Tuning a minibinder against a conjugal transfer protein

The starting design is a 72-residue minibinder that rests two helices and a strand against its target, a conjugal transfer protein from Ligilactobacillus aviarius (possibly a single domain of it).

Target: MLNNQSRKKGGYSLECTQKYVNPTGIFTYCGVMPEPVREYVDGKYTDRILANKVYVMQDTPDSKQNPICVKVLQPNLQELQFGQKLTFDNLLACEFFSGNRKDVYFKADNLHLKEAK

Starting design: DDERYRLLARQARAFIRAIEDADWVTNSKEYRDLADAMRKLAEILEAGKAGEETTVTAGGKLFRFRLPRSSQ

Computed backbone of the complex, before any changes:
Amino acid sequence: MLNNQSRKKGGYSLECTQKYVNPTGIFTYCGVMPEPVREYVDGKYTDRILANKVYVMQDTPDSKQNPICVKVLQPNLQELQFGQKLTFDNLLACEFFSGNRKDVYFKADNLHLKEAK
Amino acid sequence: DDERYRLLARQARAFIRAIEDADWVTNSKEYRDLADAMRKLAEILEAGKAGEETTVTAGGKLFRFRLPRSSQ
């Protein structure tokens, strides 16, 4: 298990994000139910949801579908359906290097469902 | 509904290929487990056995998938 104490916030940037995805692009929802991120206070998780993790891939006909997991800072997400198209507000990424391993983390302020065709 | 399941299975398998081909995910356990879960989901969909909520286990973790409601 990696030492998590070296994983501080910071290092999120548009430049980092653009290495992996178009931050204003359209994404396809992978169908995994969002994973709530709950508040942790005094050694206990509360019922307060701070964010939801959502798995998506880029909606591109040309090549790279680039899977990502985005921590969306919306406590209450609208219901999502497998294959649904969505966009993000302020999608940002950061890189974390540990040995020969690179982890990329994604966050966004909001997601929006794109109109179904 | 077989056509819808086939479409969803193709999407799941495209996601698996994207994970396997992505150099920035670097074989992380999280994405590897997700790929395994989506492979199991695709097999269930191809067999026509998926329910509106389908659960699979990969890497000791439960993955829950909410499938679109079919017209019944």
């Amino acid at each position: 298990m990696l030492n998590n104490q070296s994983r501080k916030k910071g290092g999120y940037s548009l430049e980092c994000t653009q290495k992996y995805v178009n931050p204003t692009g359209i994404f396809t929802y992978c169908g995994v139910m969002p994973e709530p991120v709950r508040e942790y206070v005094d050694g206990k998780y509360t019922d307060r949801i701070l964010a939801n993790k959502v798995y998506v891939m880029q909606d591109t006909p040309d090549s790279k579908q680039n899977p990502i997991c985005v921590k969306v800072l919306q406590p209450n997400l609208q219901e999502l359906q497998f294959g649904q198209k969505l966009t993000f507000d302020n999608l940002l990424a950061c890189e974390f290097f540990s040995g020969n391993r690179k982890d990329v983390y994604f966050k966004a302020d909001n997601l929006h469902l794109k109109e179904a065709k | 509904d077989d056509e819808r399941y086939r479409l969803l299975a193709r999407q799941a398998r495209a996601f698996i290929r994207a994970i396997e081909d992505a150099d920035w995910v670097t074989n992380s356990k999280e994405y590897r487990d997700l790929a395994d879960a989506m492979r199991k989901l695709a097999e269930i969909l191809e067999a026509g056995k998926a329910g509106e909520e389908t659960t699979v286990t990969a890497g000791g973790k439960l993955f829950r998938f909410r499938l679109p409601r079919s017209s019944q």

Every structure and every effect on binding described here is computed, not measured.

The binder's first helix sets L8 and Q11 against target F82, while F15, A18 and I19 gather around target P67. In the following loop, W24 reaches target Y20, P67 and V104. The second helix meets target Y55 through E30, Y31 and L34, and a strand pairs with the target backbone, joining R64 to target M33 and R66 to target G31.

Each candidate is compared with the baseline, the best design so far. Residues belong to the binder unless marked as the target's.

1. What does L8Y+A22G+S28V do to the starting design? Prediction: binding is essentially unchanged, and the baseline stays. Tyrosine at position 8 lies against target F82, as leucine does. The two loop mutations give up only glancing contacts, with target P67, R101 and D103, which may explain the indifference.

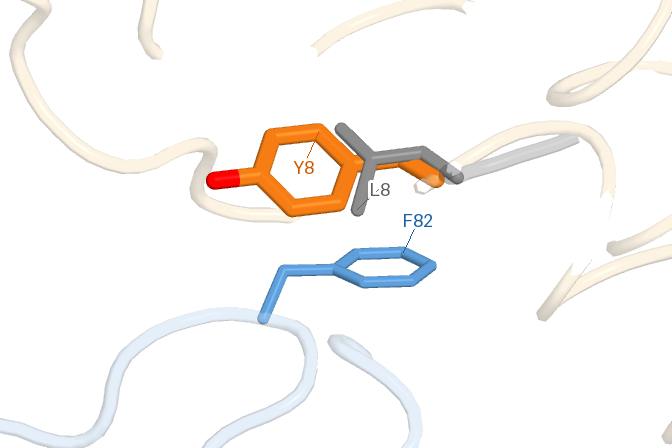
L8Y beside target F82, with the old side chain in gray, the new one in orange and the target in blue. Dashes in these pictures mark polar contacts in a single prediction; the description keeps to bonds found in a majority of the models.

2. How does trimming two side chains with A18G+V25A play out? Prediction: the modelled interaction gets stronger, making this the baseline. Position 18 eases off target P67, while loop position 25 still grazes it. Elsewhere, K61 loses its salt bridge to target E35, but R66 gains contact with target Q81 and a backbone hydrogen bond to target F82. The smaller pair may let the binder settle differently.

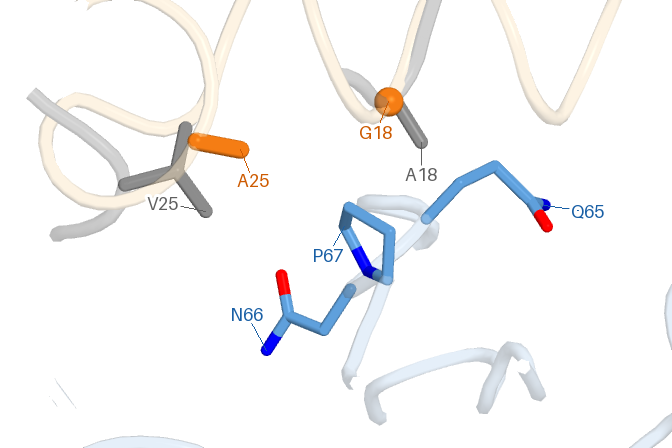
A18G+V25A near target Q65, N66 and P67.

3. What follows from L8M+E30T+L67I? Prediction: the candidate underperforms in silico and is dropped. Positions 8 and 67 both keep touching target F82. Threonine at position 30, however, appears too short to maintain glutamate's hydrogen bond to target Y55, and R66 loses its backbone bond to target G31. Either loss could matter.

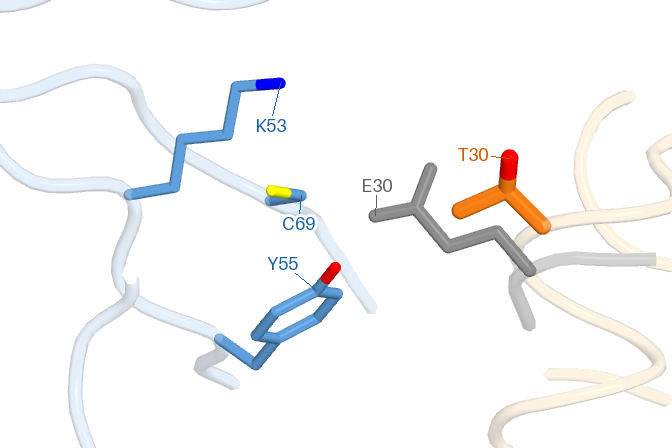
E30T with target K53, Y55 and C69.

4. What about E30Q alone? Prediction: binding is reduced, so the baseline holds. Glutamine keeps both the hydrogen bond and the packing against target Y55, and it removes a negative charge from the vicinity of target E35. That looks favorable on paper, so the contacts do not explain the result.

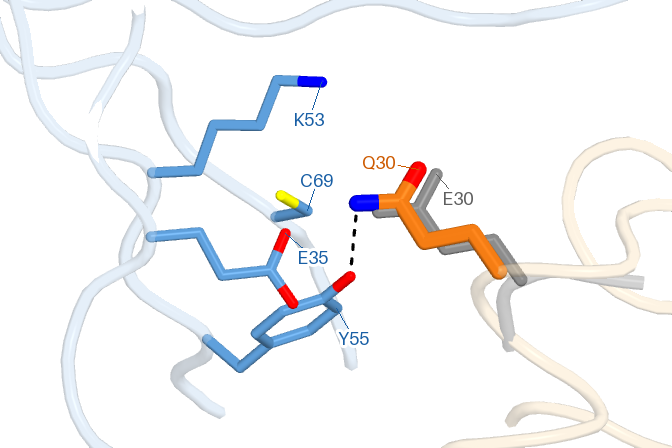
E30Q among target E35, K53, Y55 and C69.

5. How does E30Q+M38L+P68L compare? Prediction: it outperforms the baseline in silico, and all three mutations carry forward. Q30 still bonds to target Y55. In the second helix, L38 touches target C30 as well as F82, and in the final loop, the L68 backbone hydrogen-bonds to target Q81, perhaps helped by release from proline's rigid ring. Since E30Q alone is unfavorable, the benefit probably involves one or both of its companions.

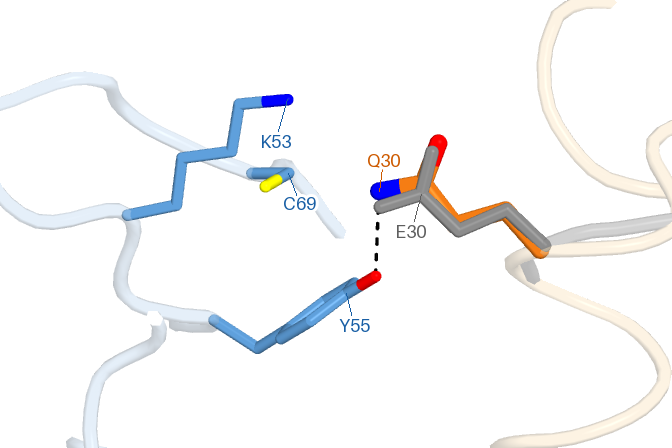
E30Q beside target K53, Y55 and C69.

6. Where does L8R+L41P+L68V lead? Prediction: the modelled interaction gets weaker, and none of the three is kept. R8 still leans on target F82, but P41 loses leucine's contact with that ring, and V68 lacks the backbone bond to target Q81. Proline may also distort the second helix, though its share of the loss is not isolated.

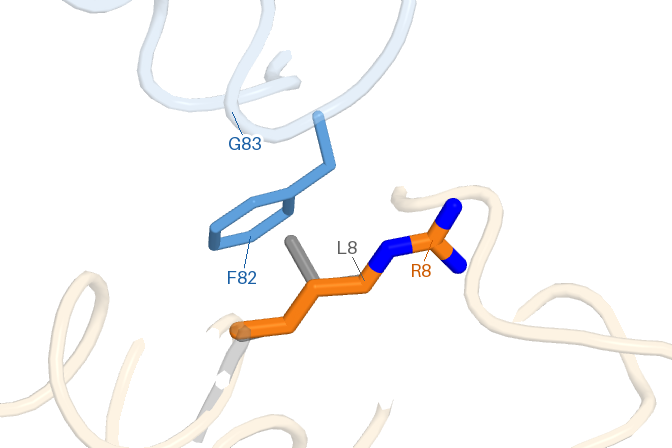
L8R next to target F82 and G83.

7. Does D36E make a difference? Prediction: binding stays about level, and aspartate remains. This second-helix position has no lasting contact with the target in either form, so lengthening the side chain while keeping its charge probably changes little at the interface.

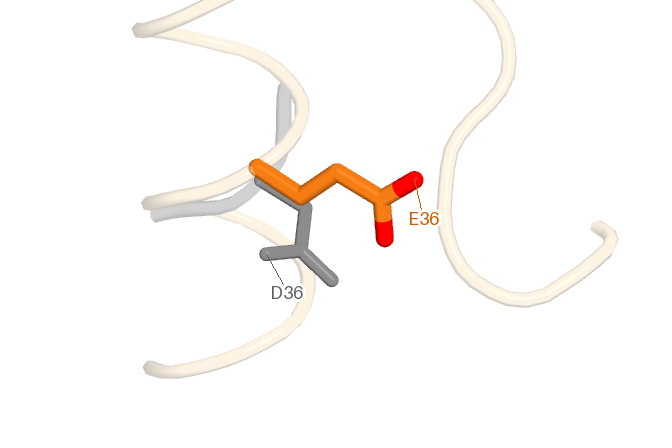
D36E, with no target residue near enough to draw.

8. What is the effect of L8M+D21T+W24I? Prediction: binding is greatly reduced, and the candidate is discarded. M8 retains contact with target F82, and position 21 stays off the interface. Isoleucine at position 24 still touches target Y20 and N66, but loses target V104 and the hydrogen bond to the target P67 backbone. Tryptophan offers a broad ring and an NH donor that isoleucine lacks, making its removal the leading suspect.

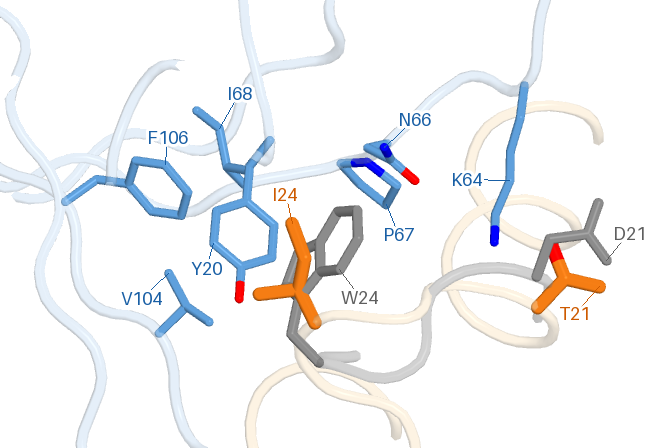
D21T+W24I with nearby target residues, including Y20, N66, P67 and V104.

9. How does the neighboring loop mutation D23N fare? Prediction: it is expected to weaken binding, so D23 stays. Aspartate forms a salt bridge with target K102, whereas asparagine, similar in shape but neutral, finds no stable partner. The charge seems to be what helps secure this loop.

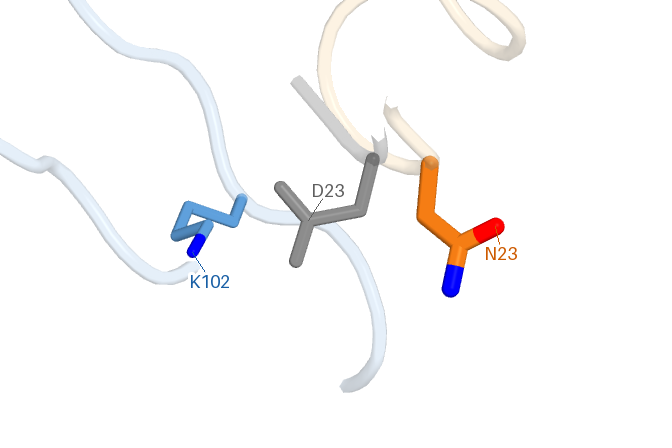
D23N and target K102.

10. What happens with L8F+F15I+L38Y? Prediction: the modelled interaction becomes much weaker, leaving the baseline in place. F8 loses its hold on target F82, and I15 no longer reaches target V56. Y38 also leaves target F82, although it gains target V32 and a hydrogen bond to the target C30 backbone. The new bond apparently cannot offset the disturbed hydrophobic packing.

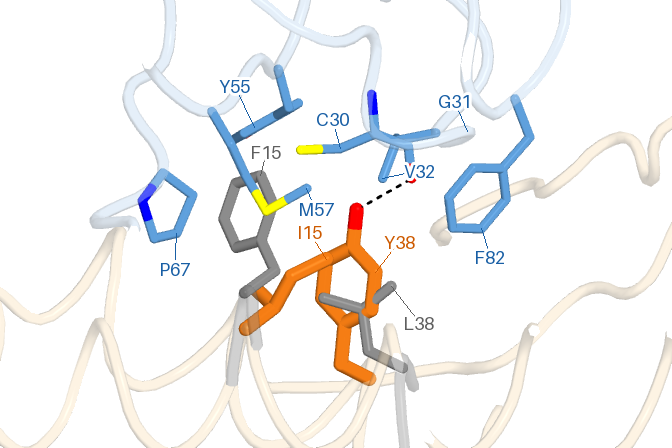
F15I+L38Y amid target residues including C30, V32, M57, P67 and F82.

11. Does A14G in the first helix shift anything? Prediction: the candidate roughly ties in silico and is not adopted. Alanine only brushes target Q65, and glycine only brushes target M57 and Q65, so the methyl group seems to contribute little.

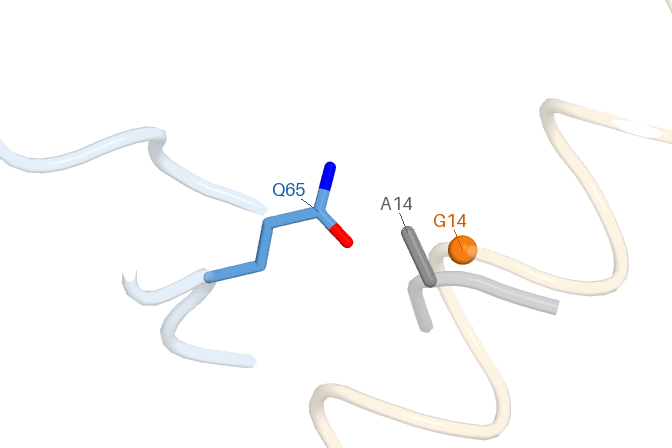
A14G near target Q65.

12. What comes of F63T+L67Y? Prediction: binding weakens in the model, and both mutations are set aside. On the strand, threonine preserves the contact with target V32. In the loop, tyrosine merely skims target Q81 and F82, whereas leucine sits firmly against the latter. A poorer fit there is plausible, but removing the F63 ring could also unsettle the binder itself.

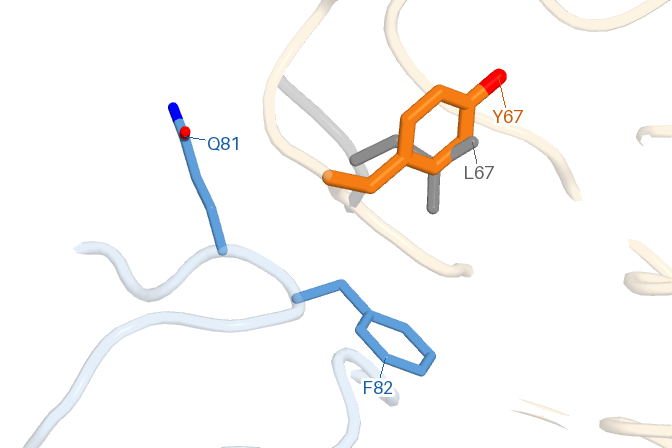
L67Y beside target Q81 and F82.

13. How does the design respond to F15L+L34V+E53F? Prediction: it underperforms by a wide margin in silico, so the baseline stands. L15 picks up target Q65 but loses target C30 and V56. V34 keeps target Y55 while losing target C30 and V32, and F53 gives up a faint contact with target M33. Shrinking two hydrophobic side chains together probably leaves the area around target C30 underfilled.

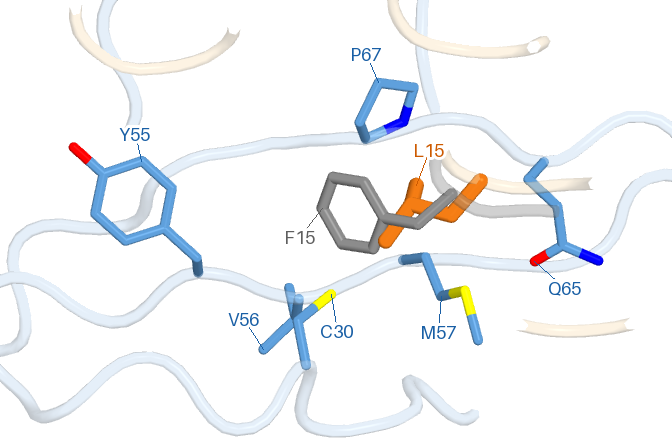
F15L with target C30, Y55, V56, M57, Q65 and P67.

14. What does L8M do by itself? Prediction: binding is improved, and M8 joins the baseline. Both side chains touch target F82, and L38 actually loses its contact with that ring, so the contacts offer no clear explanation. Flexible methionine may simply fit the ring better. The result suggests that the earlier candidates containing L8M suffer from their other mutations, although their baselines differ.

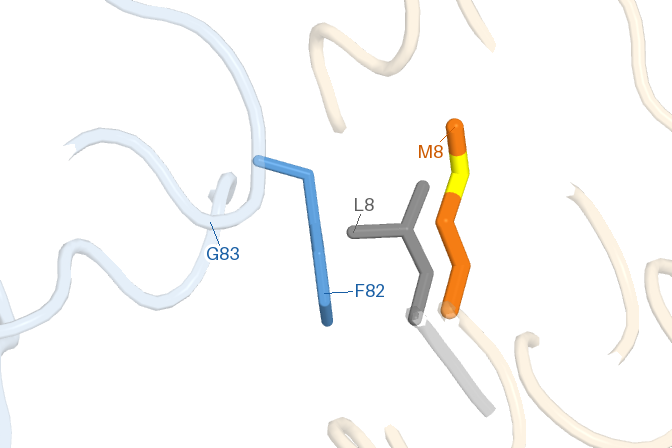
L8M next to target F82 and G83.

15. What if S28E puts a negative charge in the loop before the second helix? Prediction: the modelled interaction weakens sharply, and serine stays. Neither residue makes a lasting target contact, so the cause is unclear. W24 does lose its hydrogen bond to the target P67 backbone, hinting at a change in the loop's shape. Valine is tolerated here in candidate 1, so serine itself may not be essential.

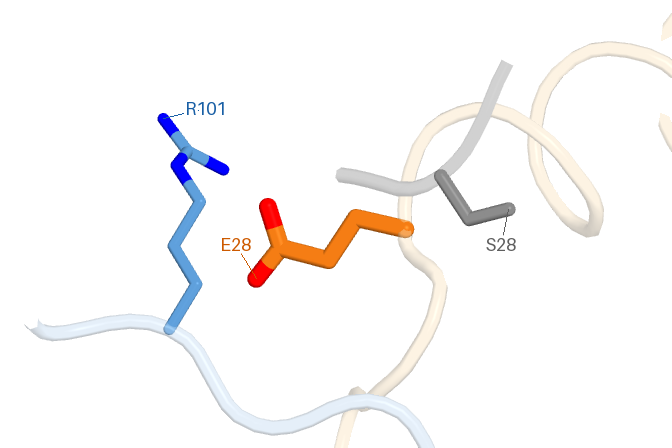
S28E near target R101.

16. Does I44L in the second helix matter? Prediction: it is expected to strengthen binding, and the candidate becomes the baseline. Neither isomer holds a contact with the target. However, F15 gains target T28, Q65 and F82 while losing target V56, which suggests an indirect effect through the binder's internal packing.

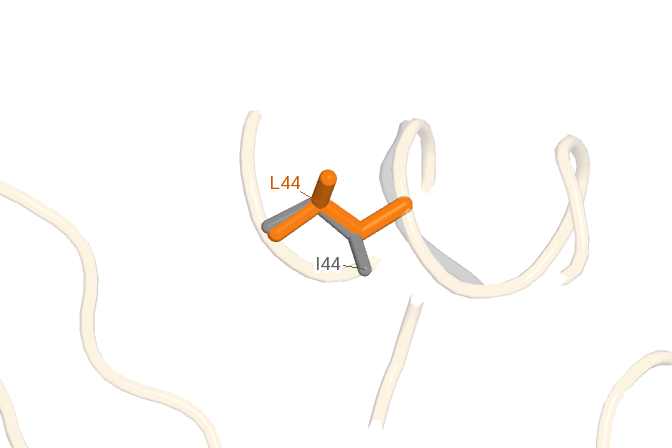
I44L, with no target residue close enough to show.

17. What results from replacing two arginines with R4H+R64Q? Prediction: binding falls steeply in the model, and both arginines are retained. H4 loses only a light touch on target Q81, while Q64 keeps both the backbone bond and the packing with target M33. These local changes hardly explain so large a drop. Lost positive charge may contribute, as may F15 slipping off target Q65 and F82.

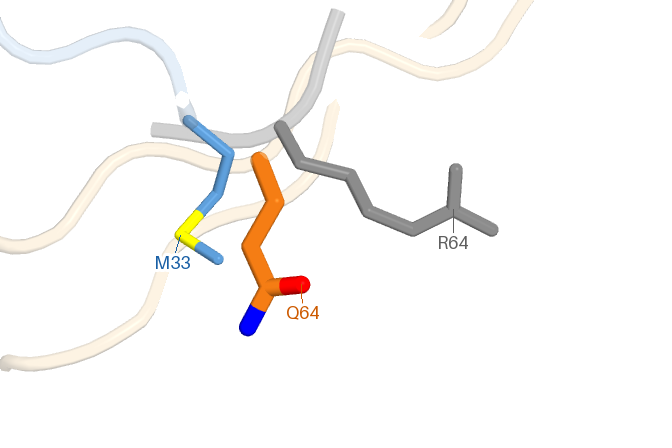
R64Q alongside target M33.

18. How does L67N fare in the final loop? Prediction: the modelled interaction is far weaker, so leucine stays. Asparagine hydrogen-bonds to target E79 and the target L80 backbone, but abandons target F82, as does A12. Polar groups must shed water to form such bonds, so they may be a poor exchange for covering a hydrophobic ring.

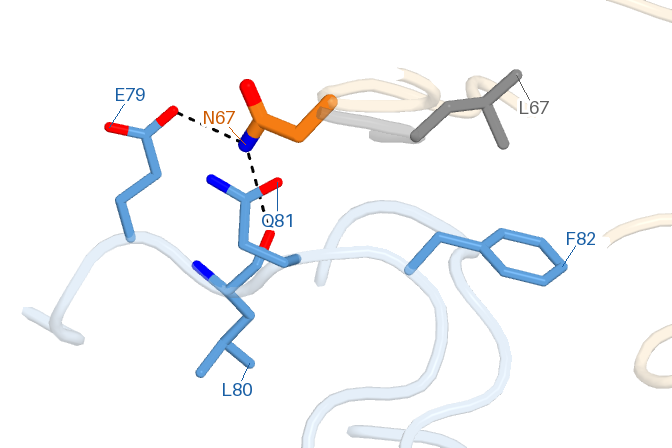
L67N among target E79, L80, Q81 and F82.

The best design overall is candidate 16, carrying L8M+A18G+V25A+E30Q+M38L+I44L+P68L. Its predicted binding is far better than that of the starting design, and its interface is modelled with confidence.

Final design: DDERYRLMARQARAFIRGIEDADWATNSKQYRDLADALRKLAELLEAGKAGEETTVTAGGKLFRFRLLRSSQ

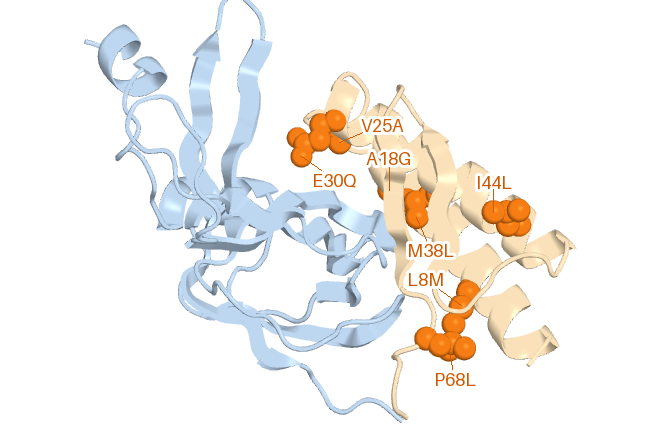
The final complex, with the target in pale blue, the binder in pale orange and side chains that differ from the start as orange spheres.

Against this target, the predictions favor hydrophobic cover for target F82, supplied by M8, A12, F15, L41 and L67 alongside Q11. Single mutations support methionine over leucine at position 8 and leucine over asparagine at 67. They also favor keeping the aromatic F15 against target C30 and M57, W24 against target Y20 and P67, and leucine at position 34, though that evidence comes from combined mutations.

Polar contacts complete the modelled interface. Position 23 prefers a negative charge near target K102, and position 30 appears to need enough reach to hydrogen-bond to target Y55, which Y31 also touches. The strand from R64 to R66 pairs with the target backbone, and R66 forms a salt bridge with target E79. Small residues at 18 and 25, taken together, and leucine at 44 seem to help the binder settle.

The predictions argue against shrinking the large hydrophobic side chains, placing proline at 41 or glutamate at 28, removing R4 and R64 together, and trading contact with target F82 for extra hydrogen bonds.